# Designing a nanobody against a TusA family sulfurtransferase

A methionine, the only sulfur-bearing residue at the site considered here, sits on a helix of the target, a TusA family sulfurtransferase from the Terrabacteria group. The binder is a nanobody of 114 residues. Every structure here is modelled, and every binding verdict is a prediction, not a measurement.

Target sequence: MVEVDARGLQCPEPVMLTLAAIKEHPDEEIQVLVSSAIPRDNVERMSKKRGKQVTIAEEGSDFRLTLN

Starting nanobody: QVQLVETGGGLVQPGGSLRLSCTASGFTFSSNFMTWYRQAPGKQRELVAVIFSDGGTKNYTDSVRGRFTISRDNTKNMVYLQMNSLKPEDTAVYYCNVRASSSWGQGTQVTVSS

The predicted pose of the binder on its target:
Amino acid sequence: MVEVDARGLQCPEPVMLTLAAIKEHPDEEIQVLVSSAIPRDNVERMSKKRGKQVTIAEEGSDFRLTLN
Amino acid sequence: QVQLVETGGGLVQPGGSLRLSCTASGFTFSSNFMTWYRQAPGKQRELVAVIFSDGGTKNYTDSVRGRFTISRDNTKNMVYLQMNSLKPEDTAVYYCNVRASSSWGQGTQVTVSS
């Protein structure tokens, strides 16, 4: 499992870091933390375009995206 | 458990240079991209630089492009940040991280002041 903590980061950093994780760990579960809906939606859209299945859980005001 | 230890910070005059080092353990270093972040007082932590596992693919935030260089040594599990032409705006605590994980070191203070 690979964790990407992108909370508090501005566009495009959450998407860019998640893409780097996907490229370097294509066969591992990746968990991405974001602090608002805009990066959540952007990371989800990019991850699905890269062939990942995406599950989203709320963690307080944050979101955890699980990519498989 | 991921452990990250940053060193090399200090007080320097504007236009000066510093080289930060990060020693990493608790994960497979050579398979992971590494990052430098910084946090100035009263501000959110911001990304400074990223280096991919191959050591050749790098990216920088616009405010440091051309002045800072990220590098890594996969045989020593170390990542570096060479900071040239330093400005007062670069004053911050600098942190390295792996894949932007939630595990953080104590950071190293960089202060640029005349």

Numbering is sequential along each chain, with no antibody scheme. All replacements are in the binder, whose variable loops are CDR1, CDR2 and CDR3. Each candidate is compared with the parent, the best design so far.

1. Problem: S53L puts leucine in place of a CDR2 serine, whose contacts are unknown because the starting design has no reliable placement on the target. Is predicted binding preserved? Solution: No, it is reduced. The candidate cannot be placed reliably either, so no contact explains the loss.

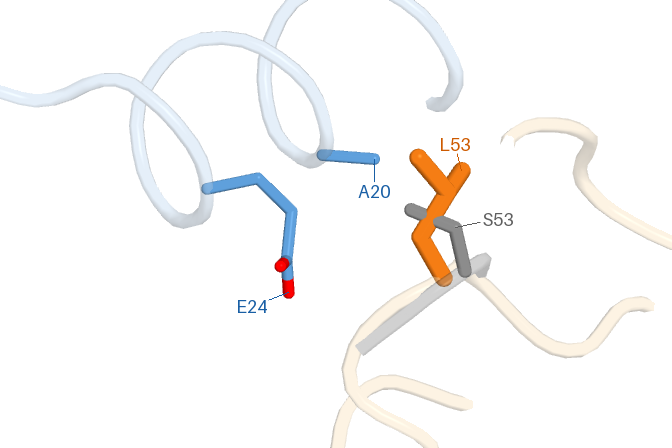
S53L is shown with the old side chain in gray, the new one in orange, and target Ala20 and Glu24 in blue. In every panel, a dashed line is a polar contact in that particular model; the description keeps to bonds found in a majority of the models.

2. Problem: S53F gives the same position an aromatic ring. Is modelled binding enhanced? Solution: No, it is diminished. Placement remains uncertain, but the leucine and phenylalanine results together suggest that hydrophobic bulk suits position 53 poorly.

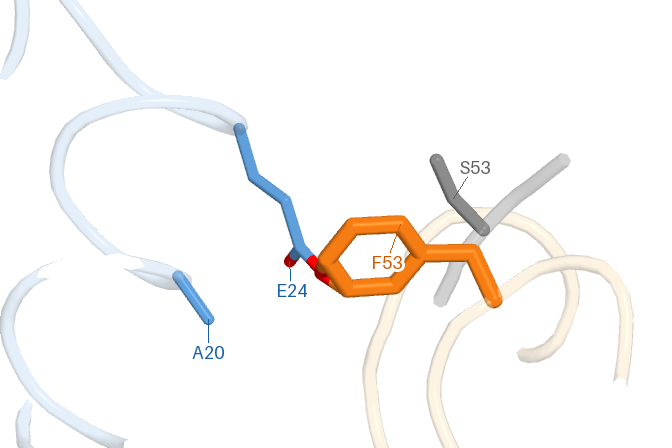
S53F appears with target Ala20 and Glu24.

3. Problem: A100V adds branching at a CDR3 alanine with no established partners. Is the candidate predicted to bind better than, worse than, or the same as the parent? Solution: Worse. Valine may crowd or constrain the loop, though there is no trustworthy complex to confirm this.

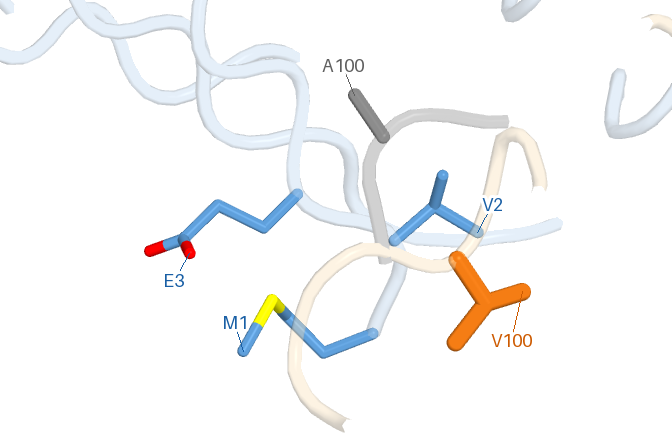
A100V is drawn with target Met1, Val2 and Glu3.

4. Problem: F33R exchanges a CDR1 ring, its contacts undefined, for a long, positively charged side chain. Is this computed to be affinity-enhancing, affinity-reducing or affinity-neutral? Solution: Affinity-reducing. The docking stays unresolved, but position 33 may need a nonpolar surface.

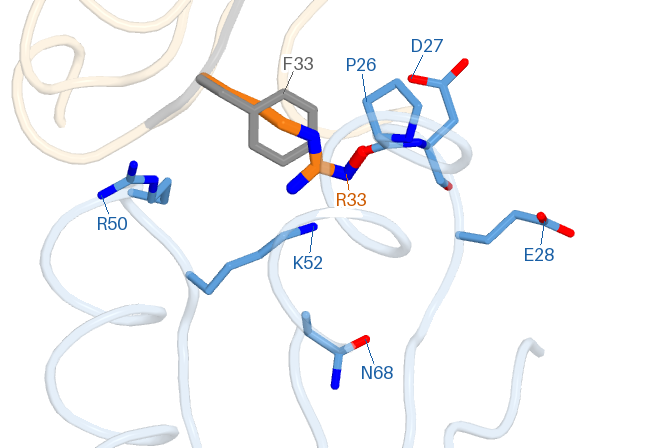
F33R is shown with target residues including Asp27, Glu28 and Arg50.

5. Problem: F52Y/S53L adds a hydroxyl to binder Phe52 and puts leucine beside it, at CDR2 positions without known contacts. Does it help or hurt predicted binding? Solution: It hurts, and no dependable complex emerges. S53L is unfavorable alone, so the tyrosine's share is unclear.

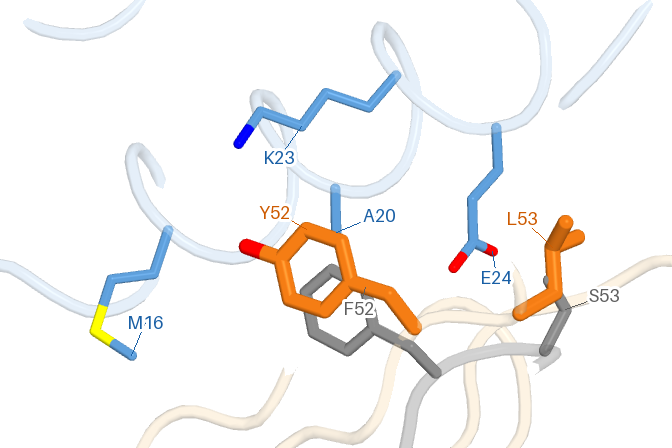
F52Y/S53L appears with target Met16, Ala20, Lys23 and Glu24.

6. Problem: N32D turns a CDR1 amide, its partners unknown, into an acid. Briefly, what happens to modelled binding? Solution: No appreciable effect. The binder's placement remains unsettled.

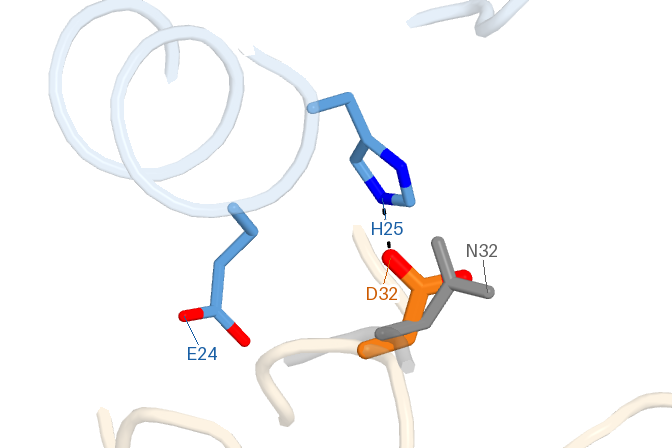
N32D is drawn with target Glu24 and His25.

7. Problem: S31T adds a methyl group to a CDR1 serine with no assigned contacts. Is predicted binding preserved? Solution: Yes, essentially preserved. The complex is still too uncertain to interpret.

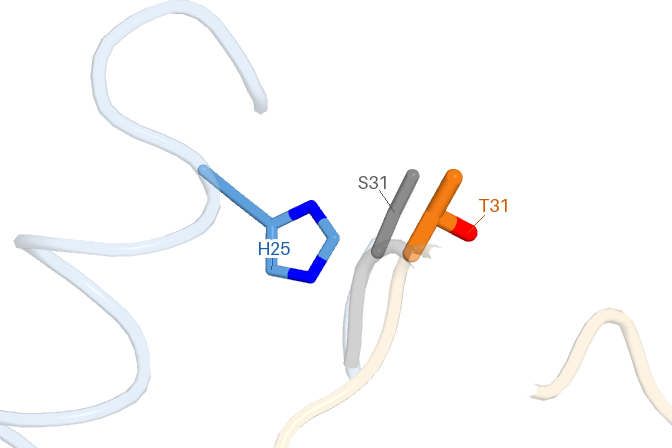
S31T is shown with target His25.

8. Problem: R99P/S102D replaces two CDR3 residues whose partners are undetermined. Is computed binding enhanced? Solution: No, it is diminished. Proline's rigidity or the shift toward negative charge could be responsible, but the docking is unreliable and neither replacement is tested alone.

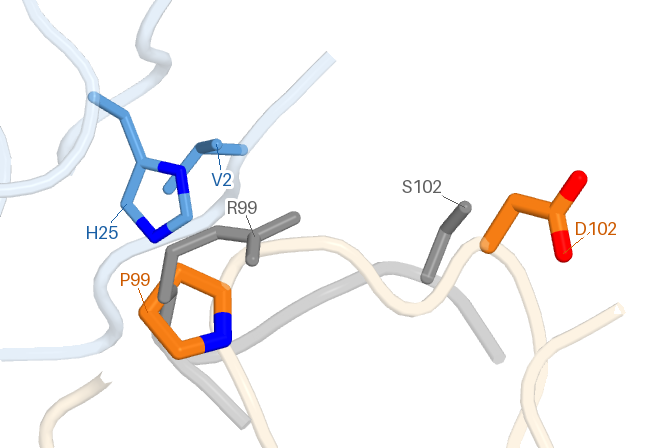
R99P/S102D appears with target Val2 and His25.

9. Problem: S31K gives binder position 31, still without defined contacts, a long basic side chain. Is predicted binding better, worse or the same? Solution: About the same, again without a settled placement. Position 31 seems tolerant of both threonine and lysine. The starting design remains the parent.

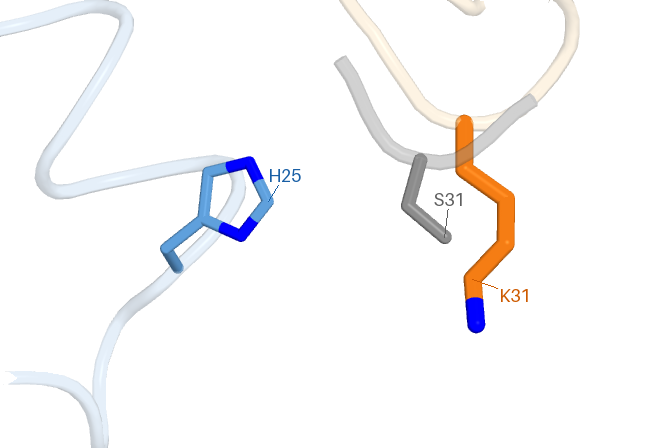
S31K is drawn with target His25.

10. Problem: F52L trades the CDR2 phenylalanine, its partners unknown, for a smaller aliphatic side chain. Categorise its predicted effect: affinity-enhancing, affinity-reducing or affinity-neutral. Solution: Affinity-enhancing, by a large margin. The binder now docks convincingly, with Leu52 resting against Ala20 and Lys23 of the target helix. Leucine probably fits against the alanine methyl and the lysine's hydrocarbon stem more easily than a broad, rigid ring. This candidate becomes the parent.

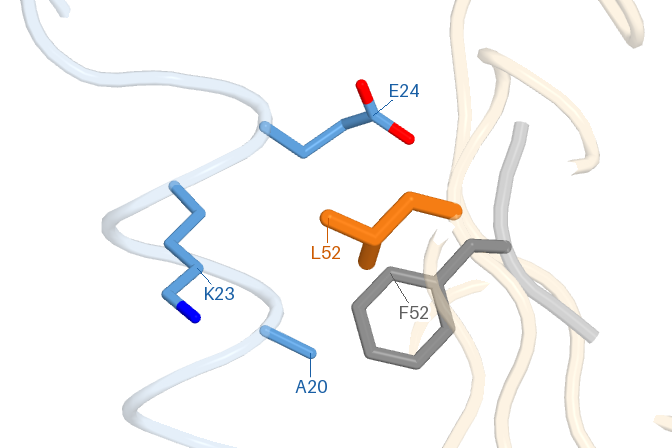
F52L is shown with target Ala20, Lys23 and Glu24.

11. Problem: L52A/S53N replaces binder Leu52, which lies against target Ala20 and Lys23, and binder Ser53, which hydrogen-bonds to target Glu24 through both backbone and side chain. Does it help or hurt modelled binding? Solution: It hurts greatly. The complex loses its well-defined arrangement. Alanine may be too short to fill leucine's space, and asparagine may disturb the bonds to Glu24, but their effects cannot be separated.

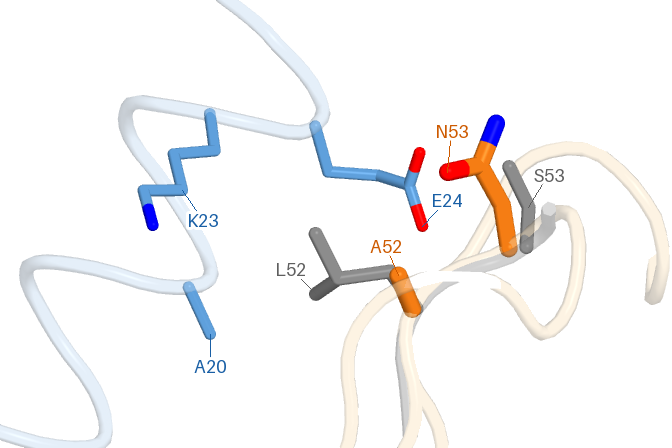
L52A/S53N appears with target Ala20, Lys23 and Glu24.

12. Problem: F33K replaces binder Phe33, whose ring covers target Ala20, Ala21 and Glu24 while its backbone hydrogen-bonds to Glu24. Briefly, what happens to predicted binding? Solution: It is severely impaired, and the docking becomes unreliable. The two alanines offer a low, nonpolar patch that probably suits a ring far better than a charged chain, consistent with the earlier arginine result.

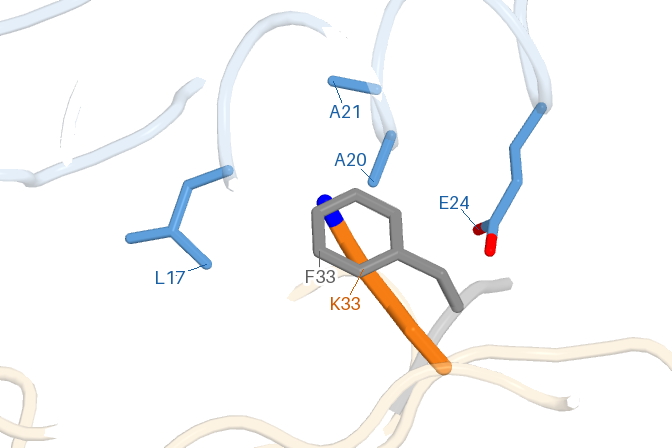
F33K is drawn with target Leu17, Ala20, Ala21 and Glu24.

13. Problem: V50L/R99M alters two lightly engaged binder residues. Val50 in CDR2 grazes target Leu17 and Ala20, while Arg99 in CDR3 skims the target strand from Val2 to Asp5, as well as His25. Is computed binding preserved? Solution: Yes, essentially preserved. Leu50 now meets target Met16 and Ala20, Met99 leans on target Val2, and binder Phe33 reaches target Leu17. The contacts do not explain why this extra packing brings no gain, and the parent stays.

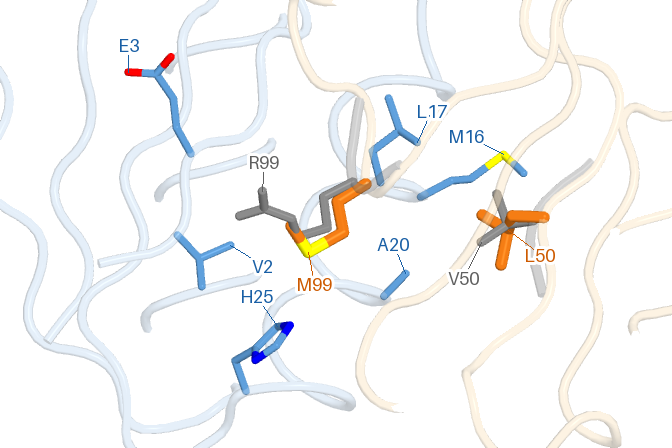
V50L/R99M is shown with target residues including Val2, Met16, Leu17 and Ala20.

14. Problem: S31G/F33Y changes binder Ser31, which brushes target Glu24 and His25, and binder Phe33, which sits over target Ala20, Ala21 and Glu24. Is predicted binding enhanced? Solution: No, it is diminished. Gly31 remains marginal, while Tyr33 keeps the old contacts and adds a hydrogen bond to the backbone of target Leu17. The contacts alone therefore do not explain the loss. Stripping water from the hydroxyl may cost more than the bond repays, or glycine may loosen CDR1.

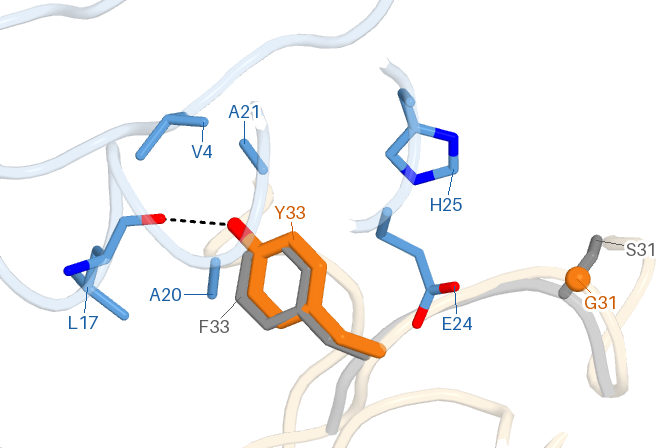
S31G/F33Y appears with target residues including Leu17, Ala20, Ala21, Glu24 and His25.

15. Problem: T35V/R99H replaces binder Thr35 in CDR1, just in reach of target Leu17, and binder Arg99, which only skims the target strand and His25. Is modelled binding better, worse or the same? Solution: Better. Val35 packs against Leu17, and His99 hydrogen-bonds to the backbone of target Glu3 while pairing its own backbone with that of target Asp5. Binder Ala100 gives up its backbone bond to Asp5 and its contact with Leu17, settling against Glu3. A more nonpolar partner for Leu17, the rearranged strand contacts, or both could account for the gain. Both replacements pass into the new parent.

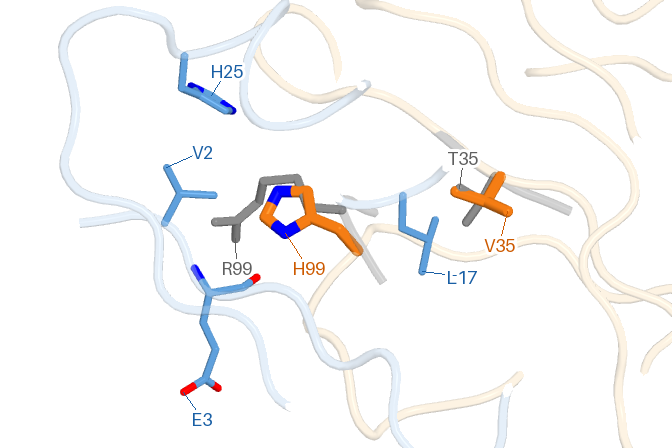
T35V/R99H is drawn with target Val2, Glu3, Leu17 and His25.

16. Problem: N59R replaces a CDR2 asparagine that rests on target Met16. Is this expected to be affinity-enhancing, affinity-reducing or affinity-neutral? Solution: Affinity-reducing. Arg59 brings its positive charge near target Lys23 and no longer packs against Met16. Repulsion and lost packing are both plausible causes, and the parent keeps asparagine.

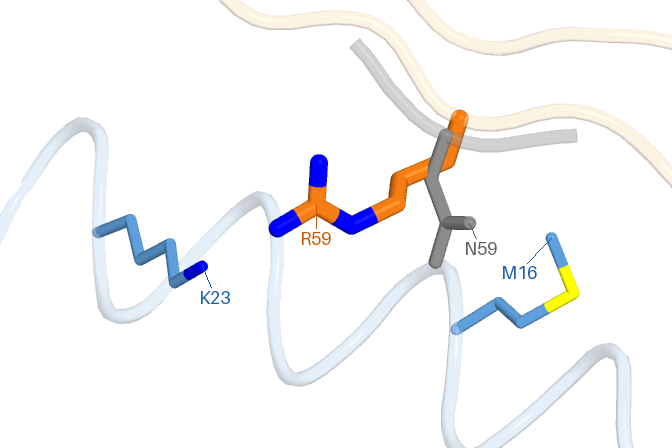
N59R is shown with target Met16 and Lys23.

17. Problem: A100G removes the methyl group of the CDR3 alanine that lies against target Glu3. Does it help or hurt predicted binding? Solution: It helps. Gly100 forms a backbone-to-backbone hydrogen bond with Glu3, binder His99 gains packing against target Val2 and Val4, and binder Asn32 hydrogen-bonds to target His25. Glycine probably lets the loop settle closer to the strand, which also fits the poorer result with bulkier valine. The replacement is kept.

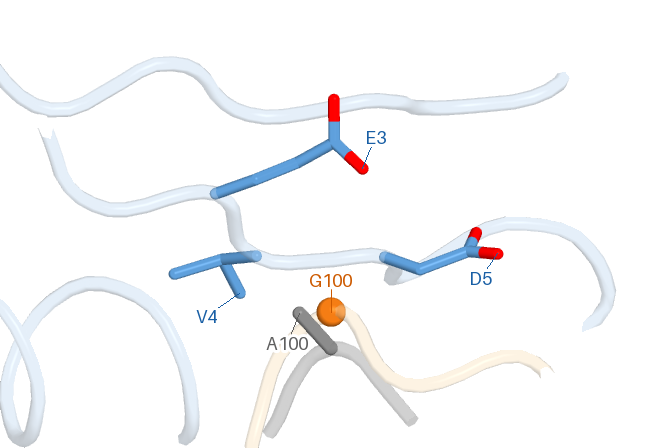
A100G appears with target Glu3, Val4 and Asp5.

The best design overall is T35V/F52L/R99H/A100G. It is predicted to bind far better than the starting nanobody, and its interface is modelled with confidence.

Final sequence: QVQLVETGGGLVQPGGSLRLSCTASGFTFSSNFMVWYRQAPGKQRELVAVILSDGGTKNYTDSVRGRFTISRDNTKNMVYLQMNSLKPEDTAVYYCNVHGSSSWGQGTQVTVSS

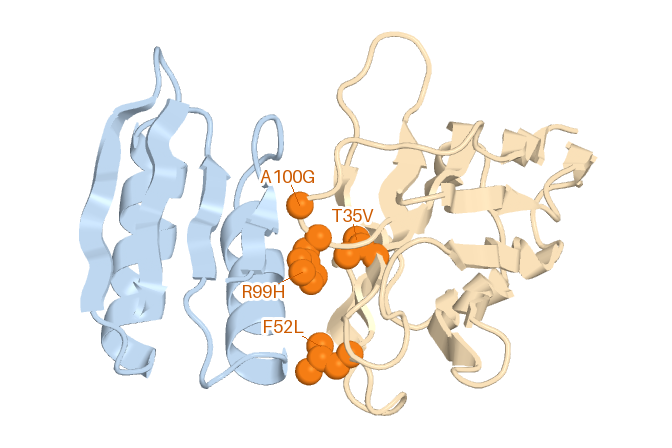
The whole final complex is shown with the target in pale blue, the binder in pale orange, and side chains that differ from the start as orange spheres.

Along the target helix, the predictions favor nonpolar side chains of well-matched size. Binder Leu52, the replacement behind the largest predicted gain, packs against target Ala20, Lys23 and Glu24. Binder Phe33 covers Ala20, Ala21 and Glu24, and binder Val35 meets Leu17. Small polar residues complete this patch: binder Ser53 joins the Phe33 backbone in hydrogen-bonding to target Glu24, Asn32 bonds to target His25, and neutral Asn59 rests on target Met16.

At the target strand, the models favor close backbone contact, with binder His99 and Gly100 both bonding to the main chain of Glu3. The binder's framework also takes part, although no candidate tests it. Tyr37 packs against target Leu9, Gln44 bonds to target Gln10, and Leu47 contacts target Glu13, Met16 and Leu17, while Glu46 lies close to the like charge of target Glu13.

The predictions disfavor positive charge at binder positions 33 and 59, hydrophobic bulk at 53, and valine at 100, although the last two findings come from uncertain complexes. They also caution against adding contacts for their own sake, since a candidate with extra packing or a new hydrogen bond can leave predicted binding unchanged or weaker.